Nanobody design review: RsmD

The target was 16S rRNA (guanine(966)-N(2))-methyltransferase RsmD from an uncultured Campylobacter species.

Target sequence: MKLFASINNGKFKGKKLLLPNLNTTRSTKSIVRDCVFNTLQNEIKNCVFIECFGGSALMAISALSNYAKQAYAIELDKKAYEIANKNALSINDGNIKILHGDCFLILPTLLESKEENLILYLDPPFDLRKGFDDIYEKIYNFLASINTNNIKGFVLEHYSKHKSPNKINTFNKVKFKNFGKTSLSFYFS

Starting nanobody (the binder), numbered sequentially: QVQLVESGGGLVQAGGSLRLSCAASGYTFGIFAMGWYRQAPGKERELVAGIYIVRGRTYYADSVKGRFTISRDNAKNTVYLQMNSLKPEDTAVYYCAARLYGGRRFDYWGQGTQVTVSS

All structures and binding effects here were model predictions, and experiments might show otherwise.

Round 1. Tyr52 to Leu, in the binder's CDR2, amounted to a large predicted downgrade, with no reliable pose. The tyrosine had hydrogen-bonded to the backbone of target Phe132 and rested against Phe132, Glu137 and Asn141. Leucine, shorter and without a hydroxyl, probably could not bridge this loop and the neighbouring helix.

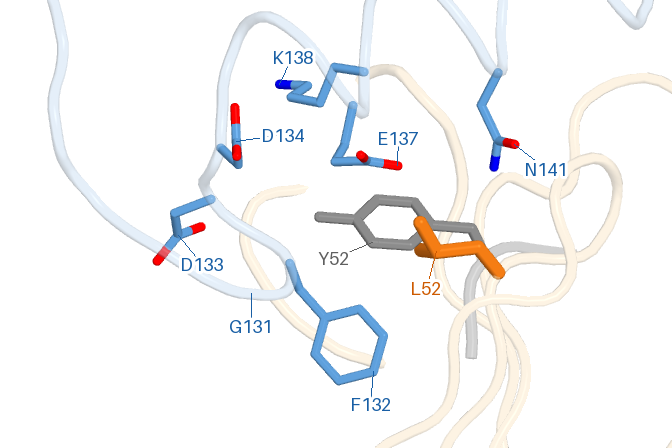
Tyr52 to Leu near target Phe132, Glu137 and Asn141, with the old side chain gray, the new one orange and target residues blue. Here and below, any dashes link polar atoms that lie close in one sampled model; the text counts only contacts that most of the models share.

Round 2. Given Arg99 to Leu and Gly102 to Tyr, both in CDR3, the model expected greatly diminished binding and found no convincing pose. Arg99 had formed a salt bridge with target Asp133 and a hydrogen bond to the Phe132 backbone, while Gly102 had grazed target Asp102, Phe104, Leu105 and Lys138. Lost polar contacts or added bulk could have been responsible.

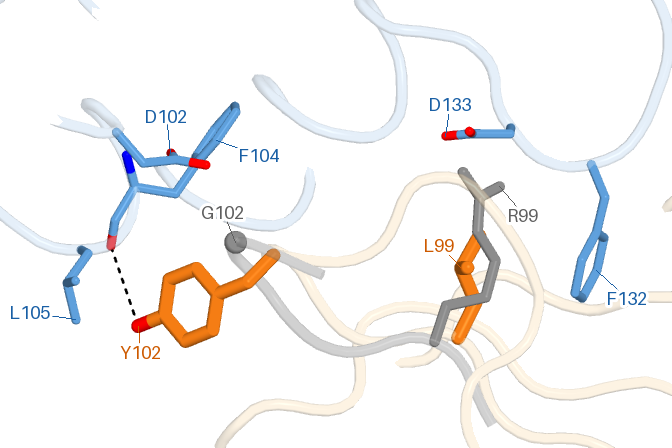
Arg99 to Leu and Gly102 to Tyr, with target Asp102, Phe104, Phe132 and Asp133.

Round 3. The predicted effect of Arg57 to Asn (CDR2) with Tyr101 to Asp (CDR3) was strongly negative, and the pose became uncertain. Arg57 had paired with the charge of target Glu137. Tyr101 had nestled against target Phe104, Lys138 and Phe142, hydrogen-bonding to Asn141 and the Phe142 backbone. Either shorter replacement might have caused the loss.

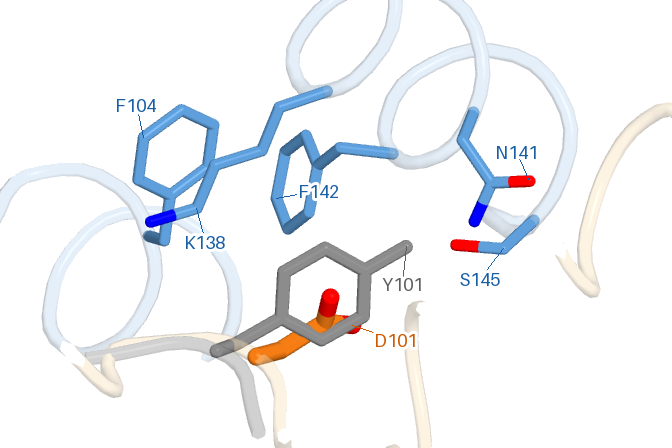
Tyr101 to Asp, overlaid on the earlier pose, with target Phe104, Lys138, Asn141 and Phe142.

Round 4. The computed outcome for Ile51 to Leu (CDR2) with Arg99 to Leu was a large loss against the working design. Position 51 only brushed target Phe132 before and after. Leu99 held no lasting contact in place of the arginine's polar ones, and binder Tyr59 left target Gly131. Position 99 changed more visibly, but the mutations were not separated.

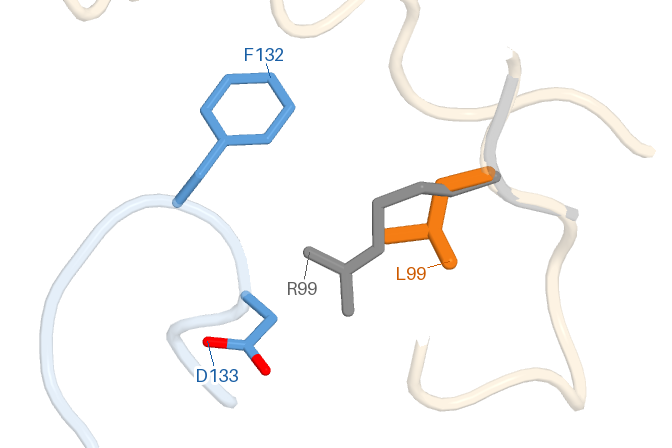
Arg99 to Leu beside target Phe132 and Asp133.

Round 5. Phe106 to Leu, in CDR3, left the nanobody a stronger predicted binder and became the working design. The phenylalanine had leaned on target Phe132, whereas the leucine made no consistent contact. Binder Arg99 now lay against Phe132 and Tyr52 gained a hydrogen bond to the target's Gly131 backbone, although binder Tyr59 left Phe132 and Arg55 fitted less closely against target Glu137. The smaller side chain may have let the target loop settle better.

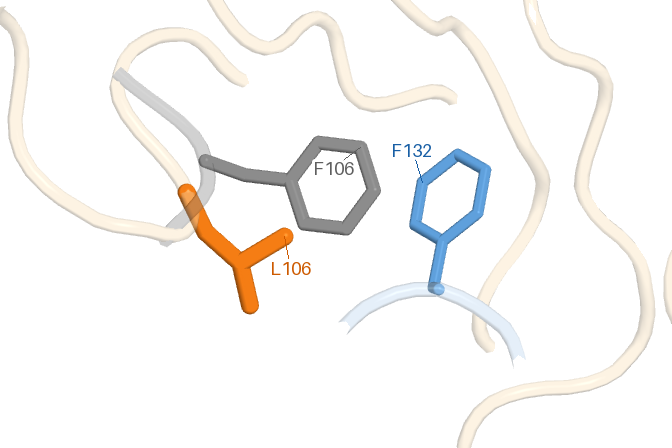
Phe106 to Leu beside target Phe132.

Round 6. The model estimated that Arg55 to Asp with Tyr59 to Gln, both in CDR2, sharply diminished binding, leaving no dependable pose. Arg55 had formed a salt bridge with target Glu137, lain along Tyr140, Asn141 and Ala144, and hydrogen-bonded to Asn141 through its backbone. Tyr59 had covered target Gly131. Charge reversal near Glu137 was a plausible cause, though not an isolated one.

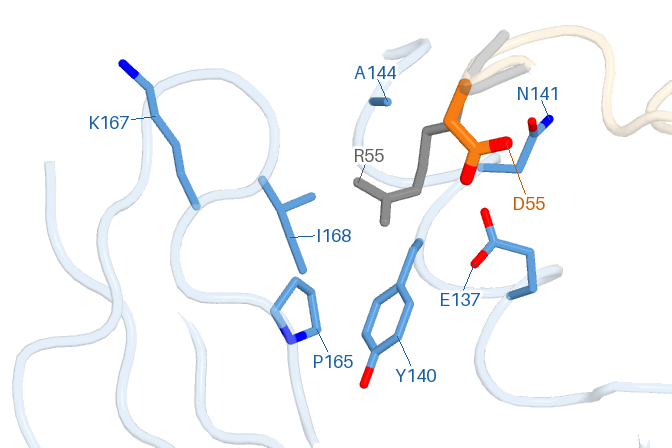
Arg55 to Asp, overlaid on the earlier pose, with target Glu137, Tyr140, Asn141 and Ala144.

Round 7. Arg99 to Glu with Gly102 to Ser was a severe predicted downgrade, with no trustworthy pose. Glutamate would bring a negative charge toward target Asp133, the arginine's former partner. Serine added a side chain where glycine had skimmed target Asp102 and Leu105. Repulsion, reduced loop flexibility or both may have contributed.

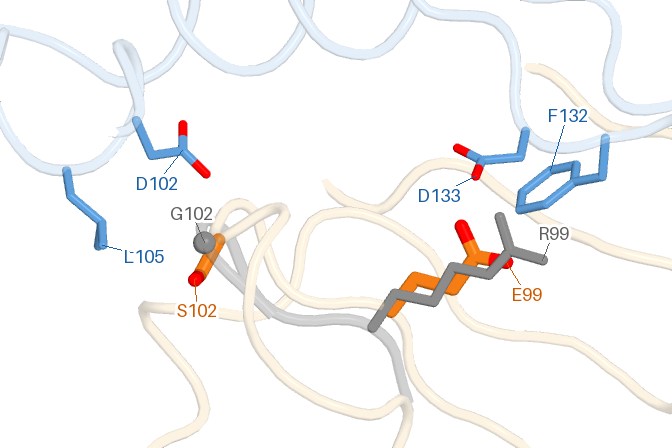
Arg99 to Glu and Gly102 to Ser, with target Asp102, Leu105, Phe132 and Asp133.

Round 8. Given Tyr101 to Glu alone, the model expected much poorer binding and could not place the nanobody reliably. The tyrosine's ring had sat against target Phe104, Lys138 and Phe142. A carboxylate is costly to bury beside aromatic rings, which probably outweighed any attraction to Lys138 and also fitted the aspartate result in round 3.

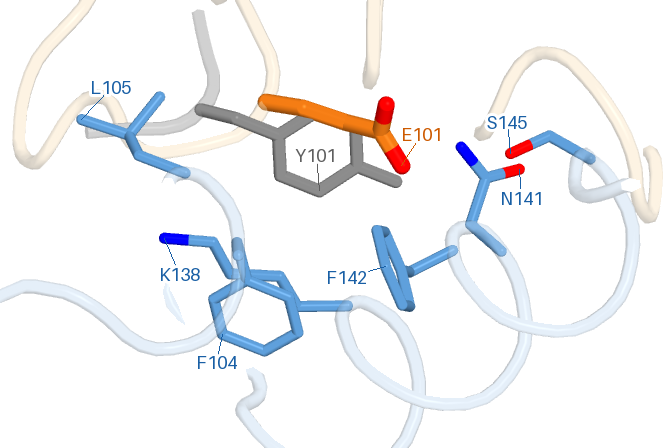
Tyr101 to Glu among target Phe104, Lys138, Asn141 and Phe142.

Round 9. The predicted effect of Tyr52 to Leu with Arg55 to Tyr was heavily negative, and no clear pose emerged. The pair removed the side chains that hydrogen-bonded to the target's Gly131 and Phe132 backbone and paired with Glu137. Since Leu52 alone had been very damaging, this said little about Tyr55.

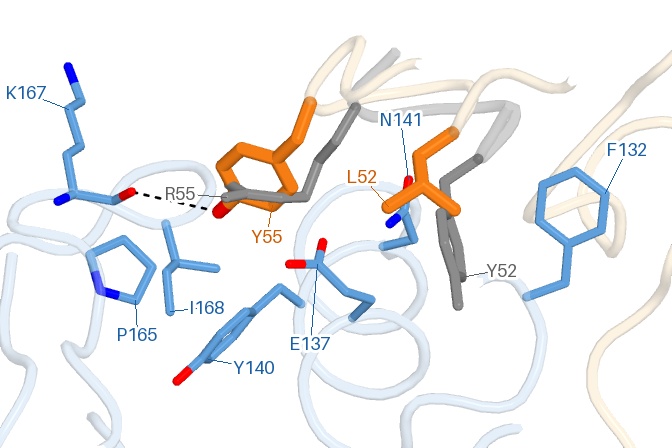
Tyr52 to Leu and Arg55 to Tyr, with target Phe132, Glu137, Tyr140 and Asn141.

Round 10. Against the working design, the computed outcome for Gly50 to Lys, in CDR2, was a loss. Glycine had hardly reached target Phe132, while lysine pressed against it and hydrogen-bonded to its backbone. However, binder Tyr52 lost its Gly131 hydrogen bond and its fit against Phe132, and binder Tyr59 left Gly131. The lysine apparently displaced more useful contacts than it supplied.

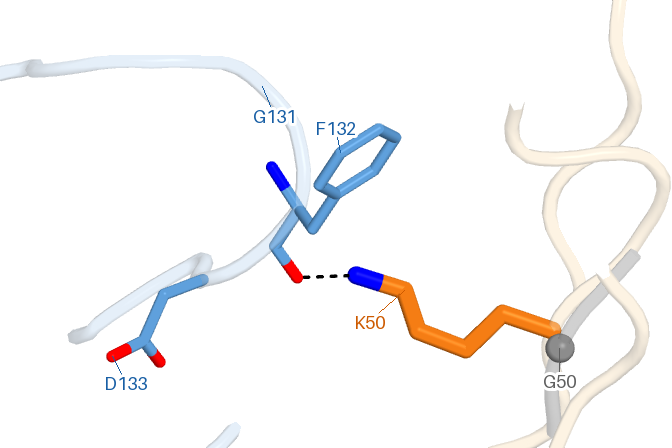
Gly50 to Lys beside target Gly131, Phe132 and Asp133.

Round 11. Phe32 to Tyr, in CDR1, left the nanobody about equally good in predicted binding and was not kept. Both rings rested on target Lys138, so the added hydroxyl seemed to offer little. Binder Tyr101 lost its hydrogen bond to target Asn141 without an evident net cost.

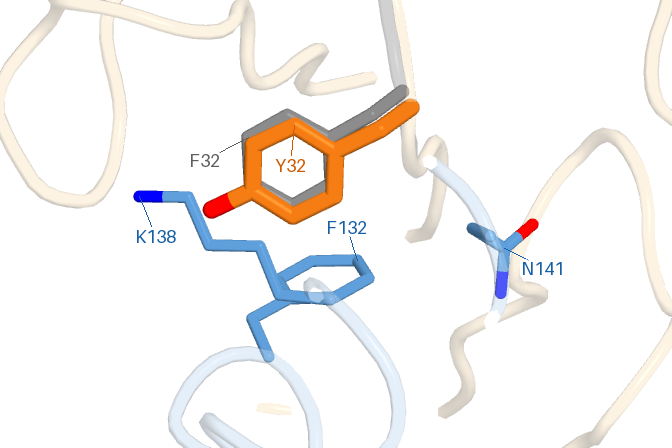
Phe32 to Tyr near target Phe132, Lys138 and Asn141.

Round 12. The model estimated that Ile51 to Trp greatly diminished binding. Both side chains made only glancing contact with target Phe132, so the contacts did not explain the result. This position usually faces the nanobody's core, where tryptophan might have distorted the support for CDR2.

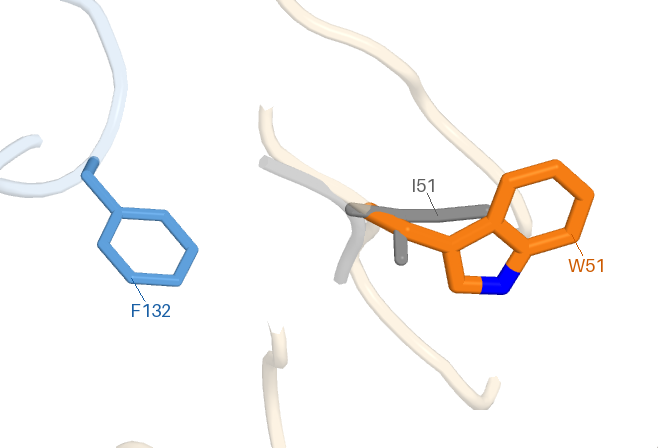
Ile51 to Trp near target Phe132.

Round 13. Arg57 to Lys with Arg99 to Gly was a predicted upgrade, and both mutations entered the working design. Lys57 kept a positive side chain against target Glu137. Gly99 gave up the arginine's contacts with target Phe132 and Asp133, while binder Tyr52 gained contact with target Lys138. Neither mutation could be credited alone, but the Asp133 salt bridge was dispensable here. The earlier losses with Leu99 and Glu99 may therefore have reflected those particular side chains or their accompanying mutations.

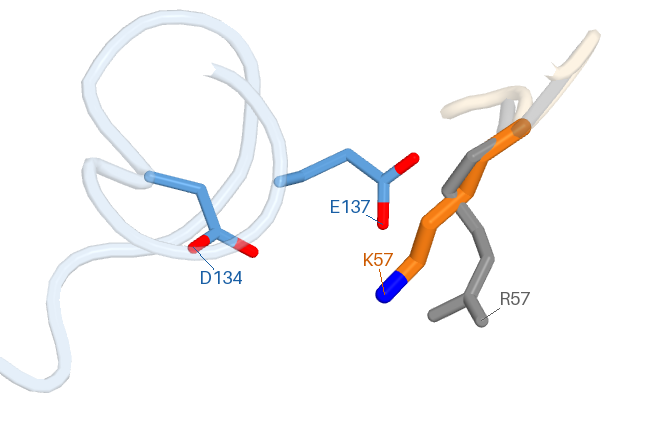
Arg57 to Lys beside target Asp134 and Glu137.

Round 14. Given Tyr59 to Asp, the model expected diminished binding. The ring had covered target Gly131, which aspartate scarcely reached. Binder Tyr52 shifted its hydrogen bond from the Gly131 backbone to that of Phe132 and drew away from Gly131 and Lys138. New contacts from binder Arg55 and Tyr101 did not compensate. A broad ring probably suited the exposed glycine better than a small acid near an already acidic surface.

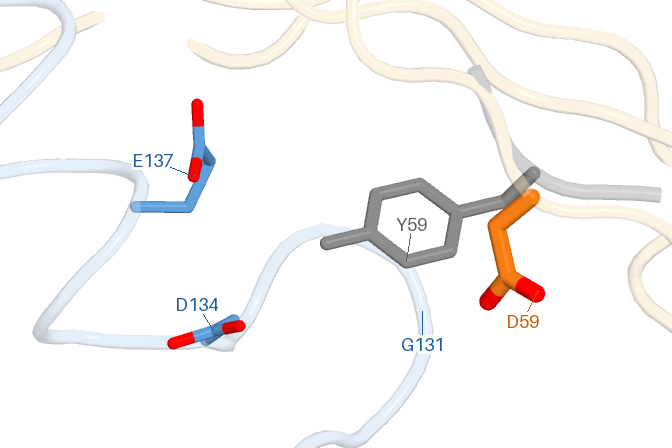
Tyr59 to Asp near target Gly131, Asp134 and Glu137.

Round 15. The predicted effect of Lys57 to His was negative. Histidine hydrogen-bonded to target Glu137, where lysine had lain alongside it, and binder Arg105 came close to the like-charged target Arg129. That repulsion may have counted, as may trading a positive side chain for a mostly neutral one beside an acid.

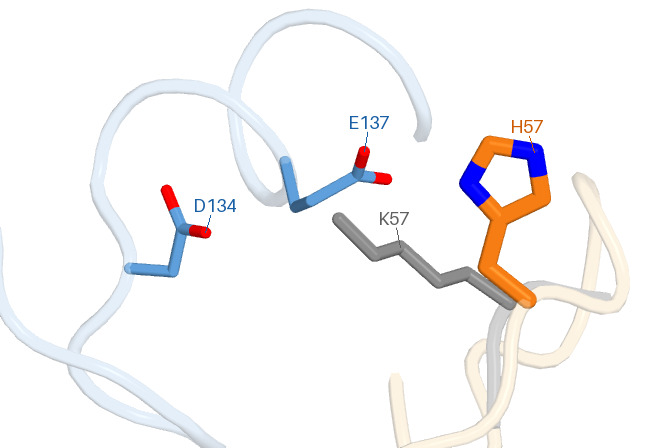
Lys57 to His beside target Asp134 and Glu137.

Round 16. Compared with the working design, the computed outcome for Tyr52 to Glu was a large loss, without a credible pose. The tyrosine had hydrogen-bonded to the target's Gly131 backbone and fitted against Gly131, Glu137, Lys138 and Asn141. Glutamate probably faced repulsion from Glu137, but the similar result with leucine suggested that losing the ring and hydroxyl was enough.

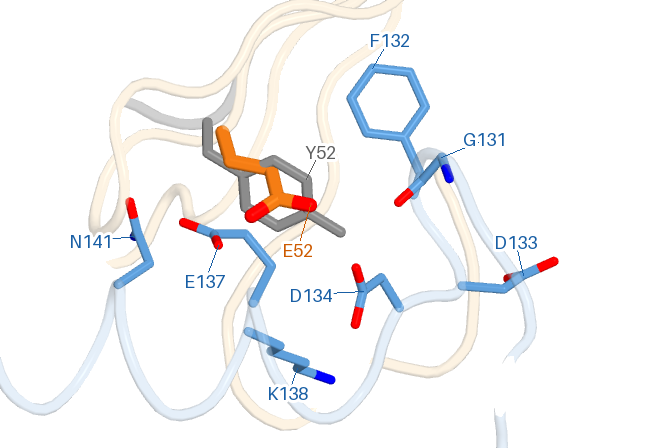
Tyr52 to Glu, overlaid on the earlier pose, with target Gly131, Glu137, Lys138 and Asn141.

Round 17. Val54 to Phe (CDR2) with Gly102 to Ser left the nanobody a much weaker predicted binder. Phe54 still touched target Asn141 and Ala144 but lost the valine's contact with Ser145 and backbone hydrogen bond to Asn141. Ser102, like glycine, met the target only lightly. Binder Phe32, Tyr52 and Arg55 also lost contacts with the target helix, which the larger ring may have pushed away, though serine could have contributed.

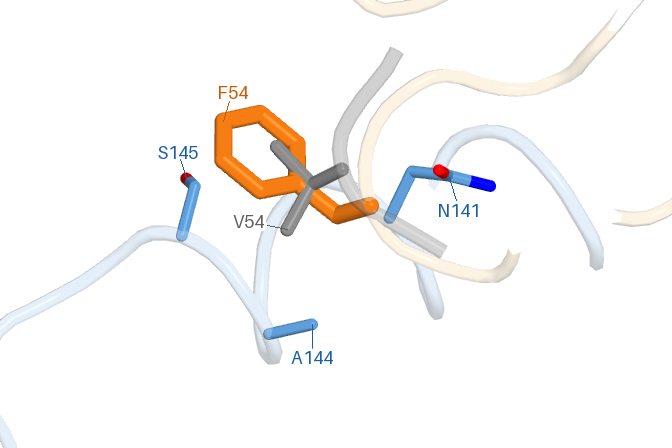
Val54 to Phe beside target Asn141, Ala144 and Ser145.

The best design was the one from round 13, carrying Arg57 to Lys, Arg99 to Gly and Phe106 to Leu. It was predicted to bind better than the starting nanobody, with moderate confidence in the interface.

Final sequence: QVQLVESGGGLVQAGGSLRLSCAASGYTFGIFAMGWYRQAPGKERELVAGIYIVRGKTYYADSVKGRFTISRDNAKNTVYLQMNSLKPEDTAVYYCAAGLYGGRRLDYWGQGTQVTVSS

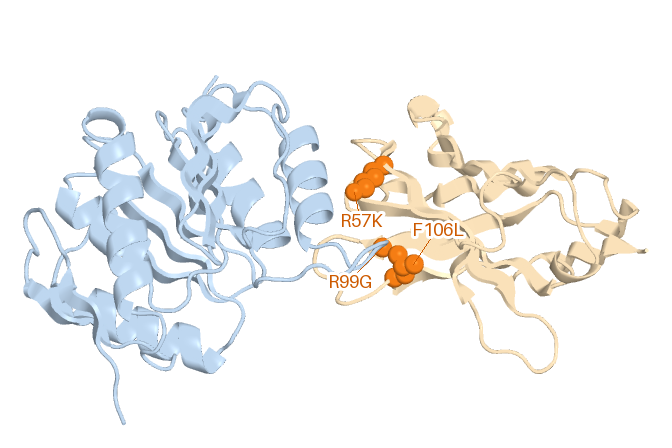
The final complex, with the target pale blue, the binder pale orange and side chains differing from the start as orange spheres.

The predictions favored a binder spanning the target's Gly131–Phe132 loop and the helix from Glu137 to Ser145. The clearest preferences were for binder Tyr52 bridging the two, and Tyr101 against target Phe104, Lys138 and Phe142. They also favored a ring at binder position 59 over Gly131 and a positive side chain at 57 beside Glu137, while either phenylalanine or tyrosine served at 32. Binder Val54 and Arg55 held the helix around Asn141, although they, like Gly102, were only changed in paired mutations.

Around target Phe132, the predictions favored modest side chains: Gly50, Leu106 and, together with Lys57, Gly99. In the final model, binder Ala33, Tyr37 and Leu106 all met that ring. The changes to avoid were acids at binder positions 52, 59 and 101, leucine at 52, added bulk at 50 or 51, and any new hydrogen bond gained by unseating Tyr52.